# A nanobody interface with a SKI/SNO/DAC domain

## The target and its site

The target is a SKI/SNO/DAC domain-containing protein from Bilateria, and the sequence used here may be just one domain of it.

Target sequence: MASPAALMPSAPLVQPPPIQTSNSPPPNTPQNNEVKMVEVRGAKLASFTVKDNELICLPQAFDLFLKHLVGGLHTVYTKLKRLQITPVVCNVEQVRILRGLGAIQPGVNRCKLISRRDFETLYNDCTNAR

The binder is a 119-residue nanobody, numbered sequentially rather than by an antibody scheme.

Starting sequence: EVQLVESGGGLVQPGRSLTLSCAASGFTVSDNFVGWYRQAPGKQRELVAAIGLDSTIYADSVKGRFTISRDNAKNSIYLQMNSLRPEDTALYYCARGGFFSRSLSDLVWGQGTQVTVSS

Co-folded model of the target and the binder:
């Protein structure tokens, strides 16, 4: 079975220092796996806190706020790439918790998280394409 | 018909414990998302704790003090409340339904049981 995931450094542009995010899932620790309910735009979403960053469940945010704007989650990932936003990949335990609480559908094995700030950036991009 | 009946509320001193019970009928608790909410006077109803298929979630204000549990044979859920504080004073409700939804009106509610924490 082939192992994926070569990490490639990217050349920085003239920008403020980036938030330190990783393509690797957060370590499987009780602190990272503590699920919270947060309110975003009038709806309750699941979140985890990773290195003091509040990260919300991206599939949930898509279903609630973006689905009628862009049609598919694949389009969301394309937009995130253009916006230079790297979502955080859930670890296995975070996925299990989200599935067990009904935040994502049964059978979902992968899930990504996004900061509230990055979600608002994505949301504004989705609405500007009207 | 779906019913949820809470019991176990009362007046207690700070630092003491109570156990709330919720007997469910008309549905199977193990197949549903069920939980405890509370409403203090002048405040909005808020989630306290919920149990889904195999995972639980707690409000930050009760983590480490409250424990939700389920007894599938009795079709019941429980809330063990330890180290009670005056700010835990509220009417406590048992509810069935999705906890990550837009509206509390989508949930099926019990009648509530009063918990009062006062010295």
């Amino acid at each position: 079975m082939a192992s994926p995931a070569a990490l490639m450094p990217s050349a920085p542009l003239v920008q403020p220092p980036p938030i330190q995010t990783s393509n690797s899932p957060p370590p499987n620790t009780p602190q990272n796996n503590e699920v919270k309910m947060v309110e975003v735009r009038g709806a309750k979403l699941a979140s985890f806190t990773v290195k003091d960053n509040e990260l919300i469940c991206l599939p949930q945010a898509f279903d609630l706020f973006l689905k009628h704007l862009v049609g598919g989650l694949h389009t969301v990932y394309t937009k995130l790439k253009r916006l230079q936003i790297t979502p955080v990949v859930c670890n296995v335990e975070q996925v299990r918790i989200l599935r067990g609480l009904g935040a994502i559908q049964p059978g979902v094995n992968r899930c990504k998280l996004i900061s509230r700030r990055d979600f608002e950036t994505l949301y504004n991009d989705c609405t500007n394409a009207r | 018909e779906v019913q949820l009946v809470e019991s176990g509320g009362g007046l207690v001193q700070p630092g003491r414990s109570l156990t709330l019970s919720c007997a469910a009928s008309g549905f199977t608790v193990s197949d549903n998302f069920v939980g405890w909410y509370r409403q203090a006077p002048g405040k909005q109803r808020e989630l306290v704790a919920a149990i889904g298929l195999d995972s639980t979630i707690y409000a930050d204000s009760v983590k480490g003090r409250f424990t939700i549990s389920r007894d599938n044979a009795k079709n019941s859920i429980y809330l063990q409340m330890n180290s009670l504080r005056p700010e835990d004073t509220a009417l406590y409700y048992c509810a069935r339904g999705g906890f990550f939804s837009r509206s509390l009106s989508d949930l099926v509610w019990g009648q509530g049981t009063q918990v009062t924490v006062s010295s």

The site combines target strand residues K36, M37, K44, L45 and A46 with helical residues N33, Q60, D63, L64, R96, I97, G100 and L101, and loop residues V35, G102 and A103. All structures and shifts in binding described here come from computation, not experiment.

At the start, binder F100 in CDR3 lies among target M37, K44, L45, A46, Q60, L101 and A103. Binder I57 in CDR2 covers target V35, K36, M37 and L101, and the binder's framework residue L47 also meets target M37. Each variant is compared with the parent sequence, meaning the best design up to that point.

## The loops facing the end of a target helix

The first variant is L53G/F99P. Binder L53 in CDR2 shares a main-chain hydrogen bond with target G100, while F99 in CDR3 only grazes target M37 and K44. The pair comes out far ahead in the prediction and becomes the parent sequence. The nanobody shifts, leaving G53 without a lasting contact and P99 against target L101. Binder F100 gains a main-chain hydrogen bond with target L101 and a contact with G102, and binder F33 moves from target G102 to G100. Binder D54 loses its salt bridge to target R96, and S55 leaves target G100. Better seating of CDR3 may outweigh these losses, although neither change can be credited alone.

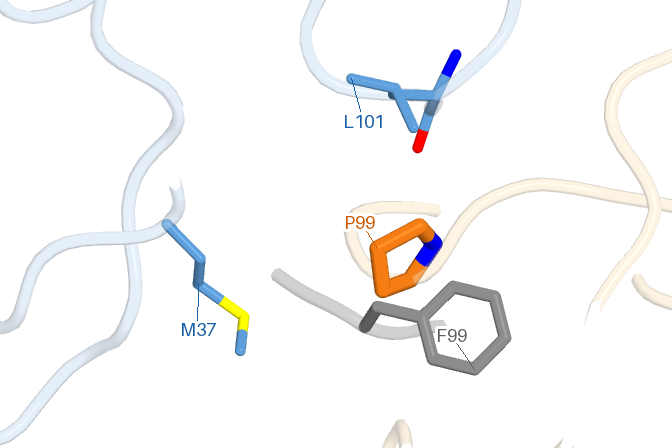
Binder F99P beside target M37 and L101, with the old side chain in gray, the new one in orange and target residues in blue. Throughout, dashed lines are the polar contacts of just the one model drawn; the text counts only contacts that most of the models share.

F33H/P99D alters binder F33 in CDR1, which rests on target I97, G100 and L101, and P99, which also meets L101. This variant falls far behind in the prediction. No reliable binding arrangement emerges, so new contacts cannot be assigned. Polar and charged groups are plausibly costly to bury on this hydrophobic patch, but their separate effects are unknown.

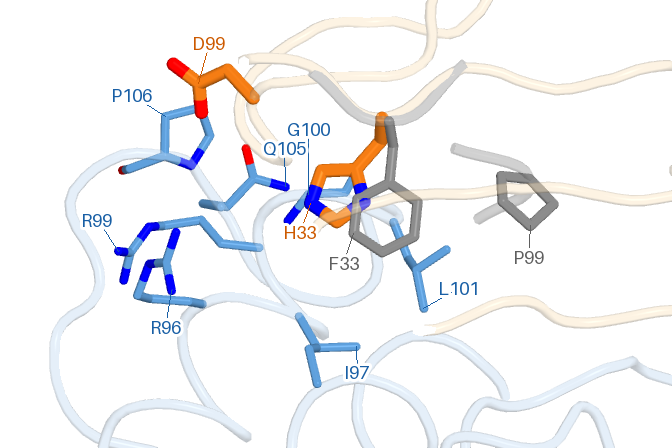
F33H/P99D laid onto the parent's pose, with target R96, I97, R99, G100, L101, Q105 and P106.

In G98I, a CDR3 glycine that brushes target G100 and L101 becomes isoleucine. The prediction puts it far behind the parent sequence, and its placement on the target is uncertain. Isoleucine branches close to the backbone and may not suit the turn that the loop makes here.

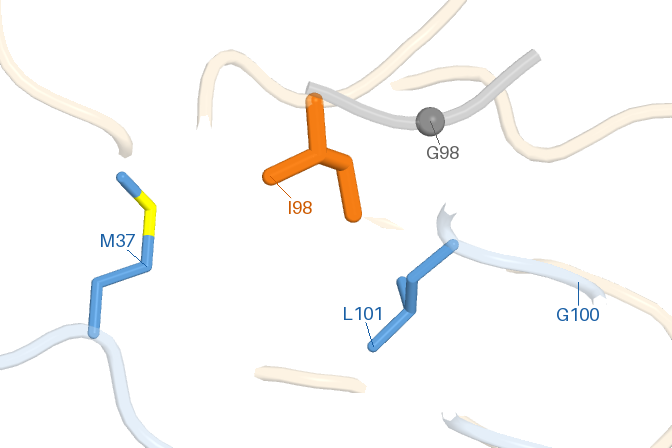
Binder G98I with target M37, G100 and L101.

The neighbouring change, G97T, replaces a binder glycine in marginal contact with target G100. It comes out far behind in the prediction, again without a dependable complex. Glycine needs little room and allows backbone angles that threonine disfavors, and either property could matter.

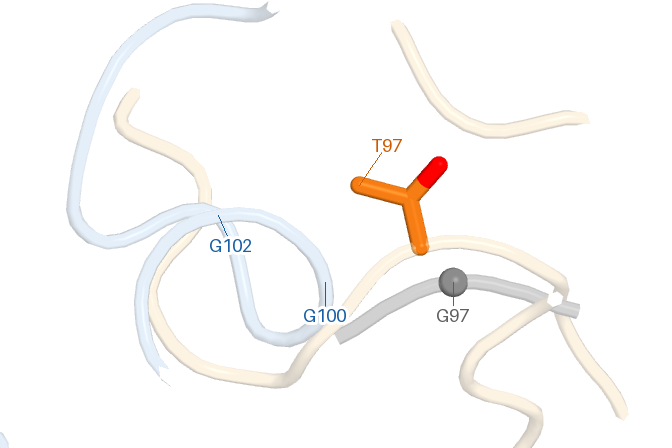
Binder G97T with target G100 and G102.

## The margins of the interface

S55I changes a CDR2 serine that lightly touches target N33 and I97. The variant comes out behind in the prediction. The isoleucine does settle against target I97, so the contacts do not explain the decline. An added hydrophobic contact need not improve predicted binding.

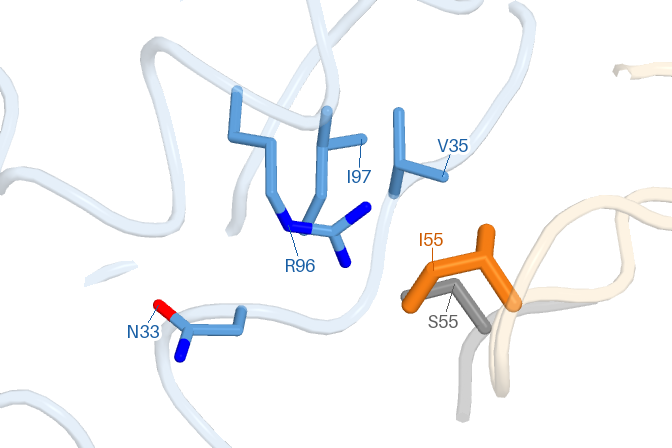
Binder S55I with target N33, V35, R96 and I97.

A59I/G97S enlarges two small binder residues: A59 in CDR2, which skims target M37, and G97, which skims target G100. In the prediction, the pair lands far behind, and no well-defined complex forms. Taken with G97T, this suggests that position 97 has little tolerance for a side chain, though A59I may contribute.

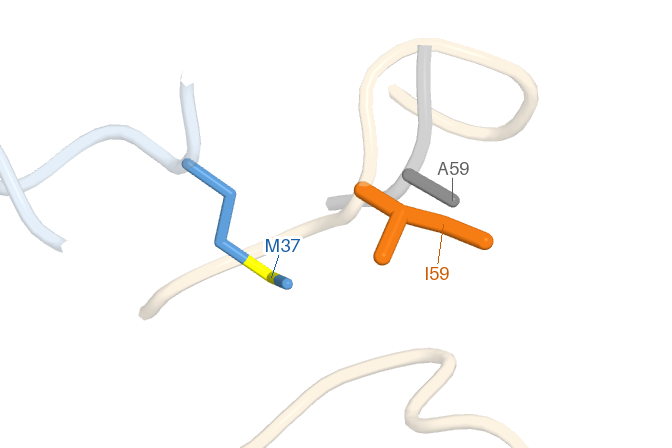
Binder A59I beside target M37.

R102Q removes the charge of a CDR3 arginine lying near target K67, which is also positive. It comes out about level in the prediction, and the parent sequence is retained. The glutamine makes only a glancing contact with target Q105. Any repulsion from K67 therefore seems minor, or is offset by something else that arginine provides.

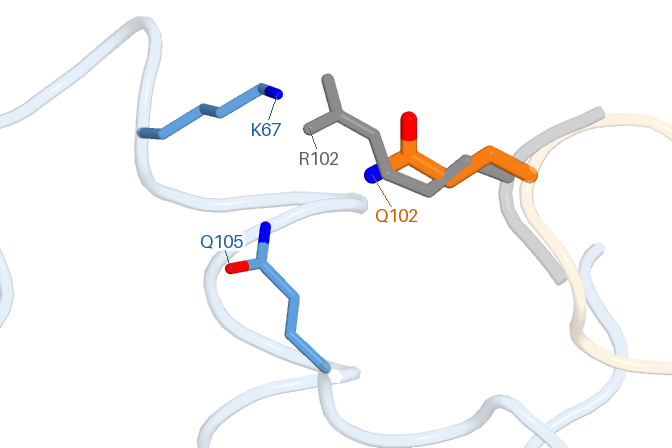
Binder R102Q with target K67 and Q105.

## The CDR3 and CDR2 surfaces

G98I/F100G changes binder G98, at the edge of target G100 and L101, together with binder F100. The latter contacts target M37, K44, L45, A46, Q60 and L101 through A103, and hydrogen-bonds to the L101 backbone. The variant trails far behind in the prediction and cannot be placed with confidence. Removing the ring probably empties a hydrophobic pocket, but G98I is already damaging alone, so the cost of F100G is not isolated.

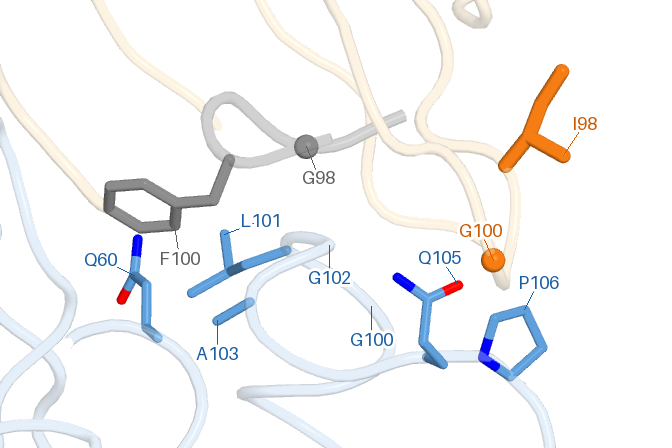
G98I/F100G laid onto the parent's pose, with target Q60, G100, L101, G102, A103, Q105 and P106.

T56L/G98Y replaces two lightly engaged binder residues, T56 in CDR2 near target V35 and G98 near target G100 and L101. The prediction places it far behind. L56 still hardly reaches V35, whereas Y98 lies against target G100, L101 and G102. Binder K63 gains a salt bridge to target E34, but I57 loses target K36 and F100 loses target G102. The tyrosine may make its contacts at the expense of its neighbours, although T56L could share the cost.

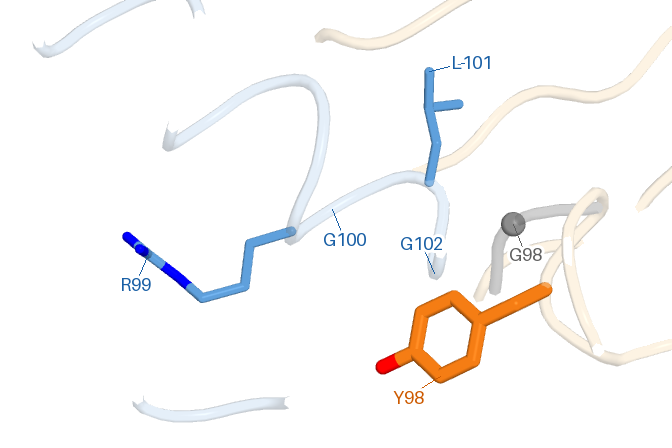
Binder G98Y with target R99, G100, L101 and G102.

In S55I/R102G, the binder gives up the serine close to target N33 and I97 and the arginine close to target K67. This combination comes out far behind in the prediction. I55 again meets target I97, and G102 has no persistent partner. The deficit exceeds that of S55I alone, which points to an added cost from glycine. Since glutamine is tolerated at binder position 102, greater loop flexibility is a likelier cause than lost charge.

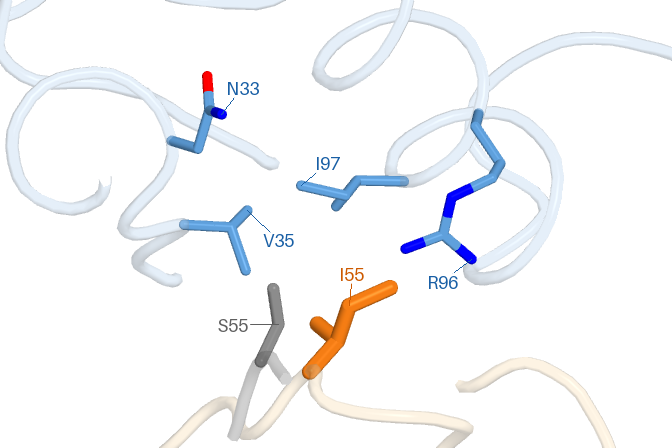
The S55I change with target N33, V35, R96 and I97.

## The surface around target L101

F33P exchanges the CDR1 ring that covers target I97, G100 and L101 for proline. It comes out ahead in the prediction and joins L53G/F99P in the parent sequence. P33 merely grazes target G100, but contacts rearrange elsewhere. Binder S55 reaches target L101, K63 forms a salt bridge with target E34, and R102 hydrogen-bonds to the backbone of target D63. Binder F100 loses target K44 and G102, along with its hydrogen bond to L101. The benefit appears indirect, perhaps because a smaller, stiffer residue lets the other loops settle differently.

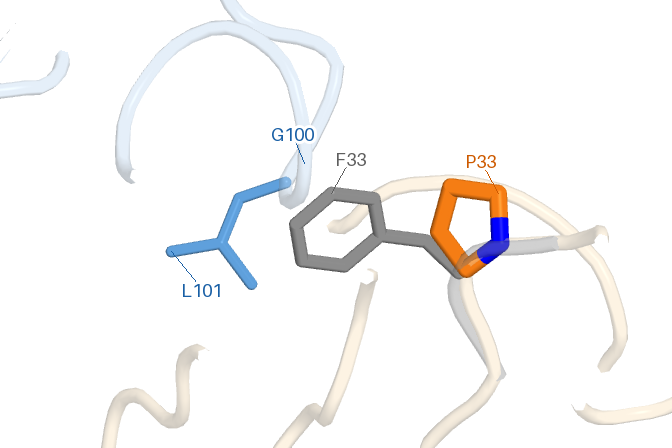
F33P with target G100 and L101, the old binder laid onto the new pose.

S55I/R102G is next applied to this new parent sequence. Binder S55 now rests on target I97 and L101, while R102 contacts target L64 and holds D63 through a salt bridge and the hydrogen bond. The variant comes out behind in the prediction. I55 has the same partners as serine, and G102 keeps only a faint contact with L64. Binder P33 gains target L101 and F100 gains a backbone hydrogen bond to target Q60, but these apparently do not offset the isoleucine and the lost arginine interactions.

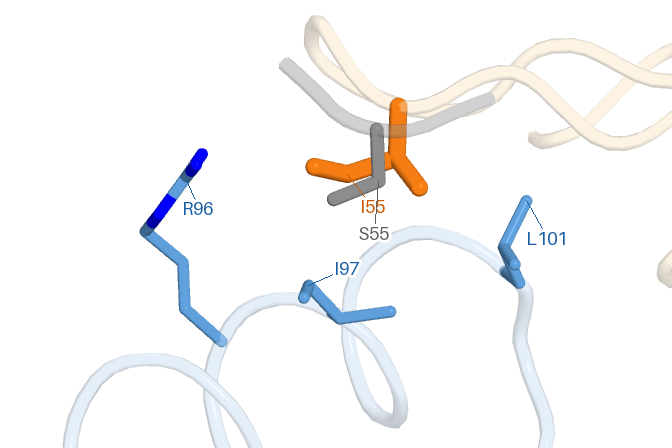
Binder S55I with target R96, I97 and L101.

G52V/P99L changes a CDR2 glycine that brushes target G100 and L101, and the CDR3 proline, which now lies on target M37. The prediction leaves the pair far behind. Both new side chains contact target L101, and binder L99 and F100 both hydrogen-bond to its backbone. Binder P33 also gains target G100, and F100 regains target K44. However, the three interactions gained with F33P, at binder S55, K63 and R102, disappear. Losing proline's restraint may reseat the loops unfavorably, though valine could also be responsible.

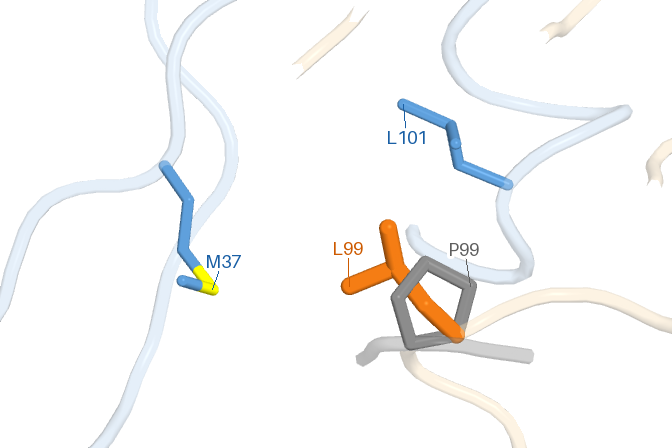
Binder P99L with target M37 and L101.

F100L puts leucine in place of the binder ring surrounded by target M37, L45, A46, Q60, L101 and A103. It comes out far behind in the prediction. Leucine contacts target M37, K44, L45 and A46 and makes a backbone hydrogen bond to Q60, but no longer reaches L101 or A103. Binder R102 leans on target D63 while losing the hydrogen bond to its backbone. The pocket seems to need a side chain broad enough to span both walls, beyond simply being hydrophobic.

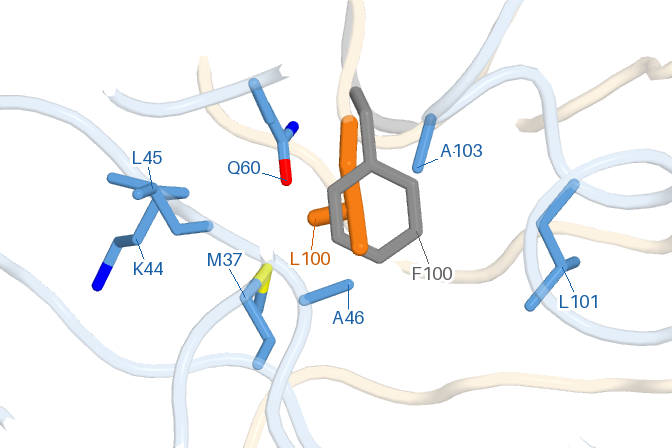
Binder F100L with target M37, K44, L45, A46, Q60, L101 and A103.

S55E/T56I alters adjacent CDR2 residues, with S55 resting on target I97 and L101 and T56 just reaching target V35 and L101. The variant falls far behind in the prediction. E55 keeps the serine's contacts but brings a negative charge near target E93, and I56 finds no stable partner. Repulsion and partial burial of the carboxylate are plausible causes, though an effect of T56I cannot be excluded.

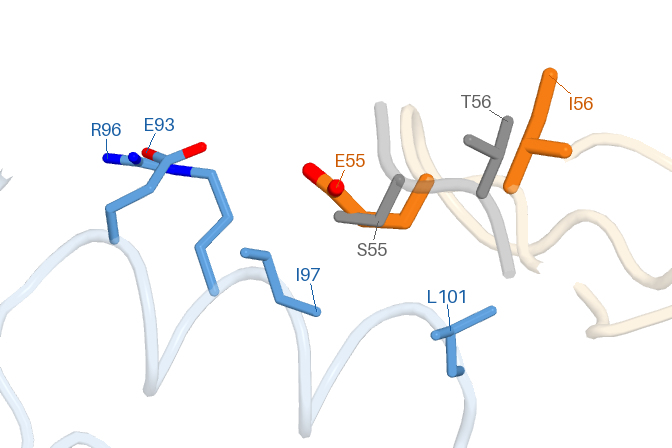
Binder S55E/T56I with target E93, R96, I97 and L101.

G52W/G98P replaces two binder glycines, G52 in slight contact with target G100 and L101, and G98 in slight contact with L101. The pair comes out ahead in the prediction and is carried forward. W52 covers target I97, G100 and L101, while P98 meets target L101 and G102. Binder F100 recovers target K44, G102 and its main-chain hydrogen bond with L101. Meanwhile, binder S55 leaves target I97 and L101, and I57 leaves L101.

Tryptophan appears to take over the patch once covered by binder F33, more of which it reaches than valine does. Proline may support a CDR3 turn that isoleucine and tyrosine disturb. Neither change is tested alone, so the gain belongs to the pair.

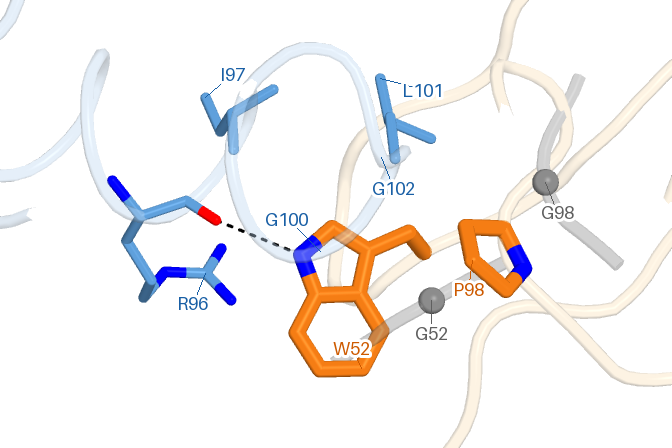
Binder G52W/G98P with target R96, I97, G100, L101 and G102.

## The interface as a whole

The best design of the series is F33P/G52W/L53G/G98P/F99P. It comes out far ahead of the starting sequence in the prediction, with a confidently modelled interface.

Final sequence: EVQLVESGGGLVQPGRSLTLSCAASGFTVSDNPVGWYRQAPGKQRELVAAIWGDSTIYADSVKGRFTISRDNAKNSIYLQMNSLRPEDTALYYCARGPPFSRSLSDLVWGQGTQVTVSS

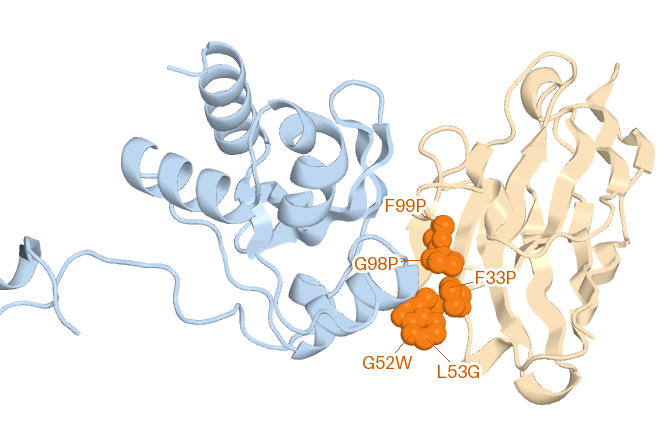
The whole final complex, with the target in pale blue, the binder in pale orange and side chains that differ from the start as orange spheres.

The predictions favor a binder that surrounds target L101 with nonpolar side chains of the appropriate shape. Binder position 100 is best served by phenylalanine, which bridges from the target strands to L101 and A103. Prolines at binder positions 98 and 99 and tryptophan at 52 are favored in the combinations tested, alongside proline at 33 and glycine at 53. Hydrophobic L47 and I57 on the binder cover target M37, and binder R102 pairs with target D63 while resting on L64.

The predictions also favor keeping glycine at binder position 97 and serine at 55. They argue against isoleucine at 55 or 98, a smaller residue at 100 and glycine at 102. Less certainly, because the evidence comes from paired changes, they disfavor acidic residues at 55 or 99, tyrosine at 98 and leucine at 99. Extra contacts alone are a poor guide, since several variants that add them fall behind.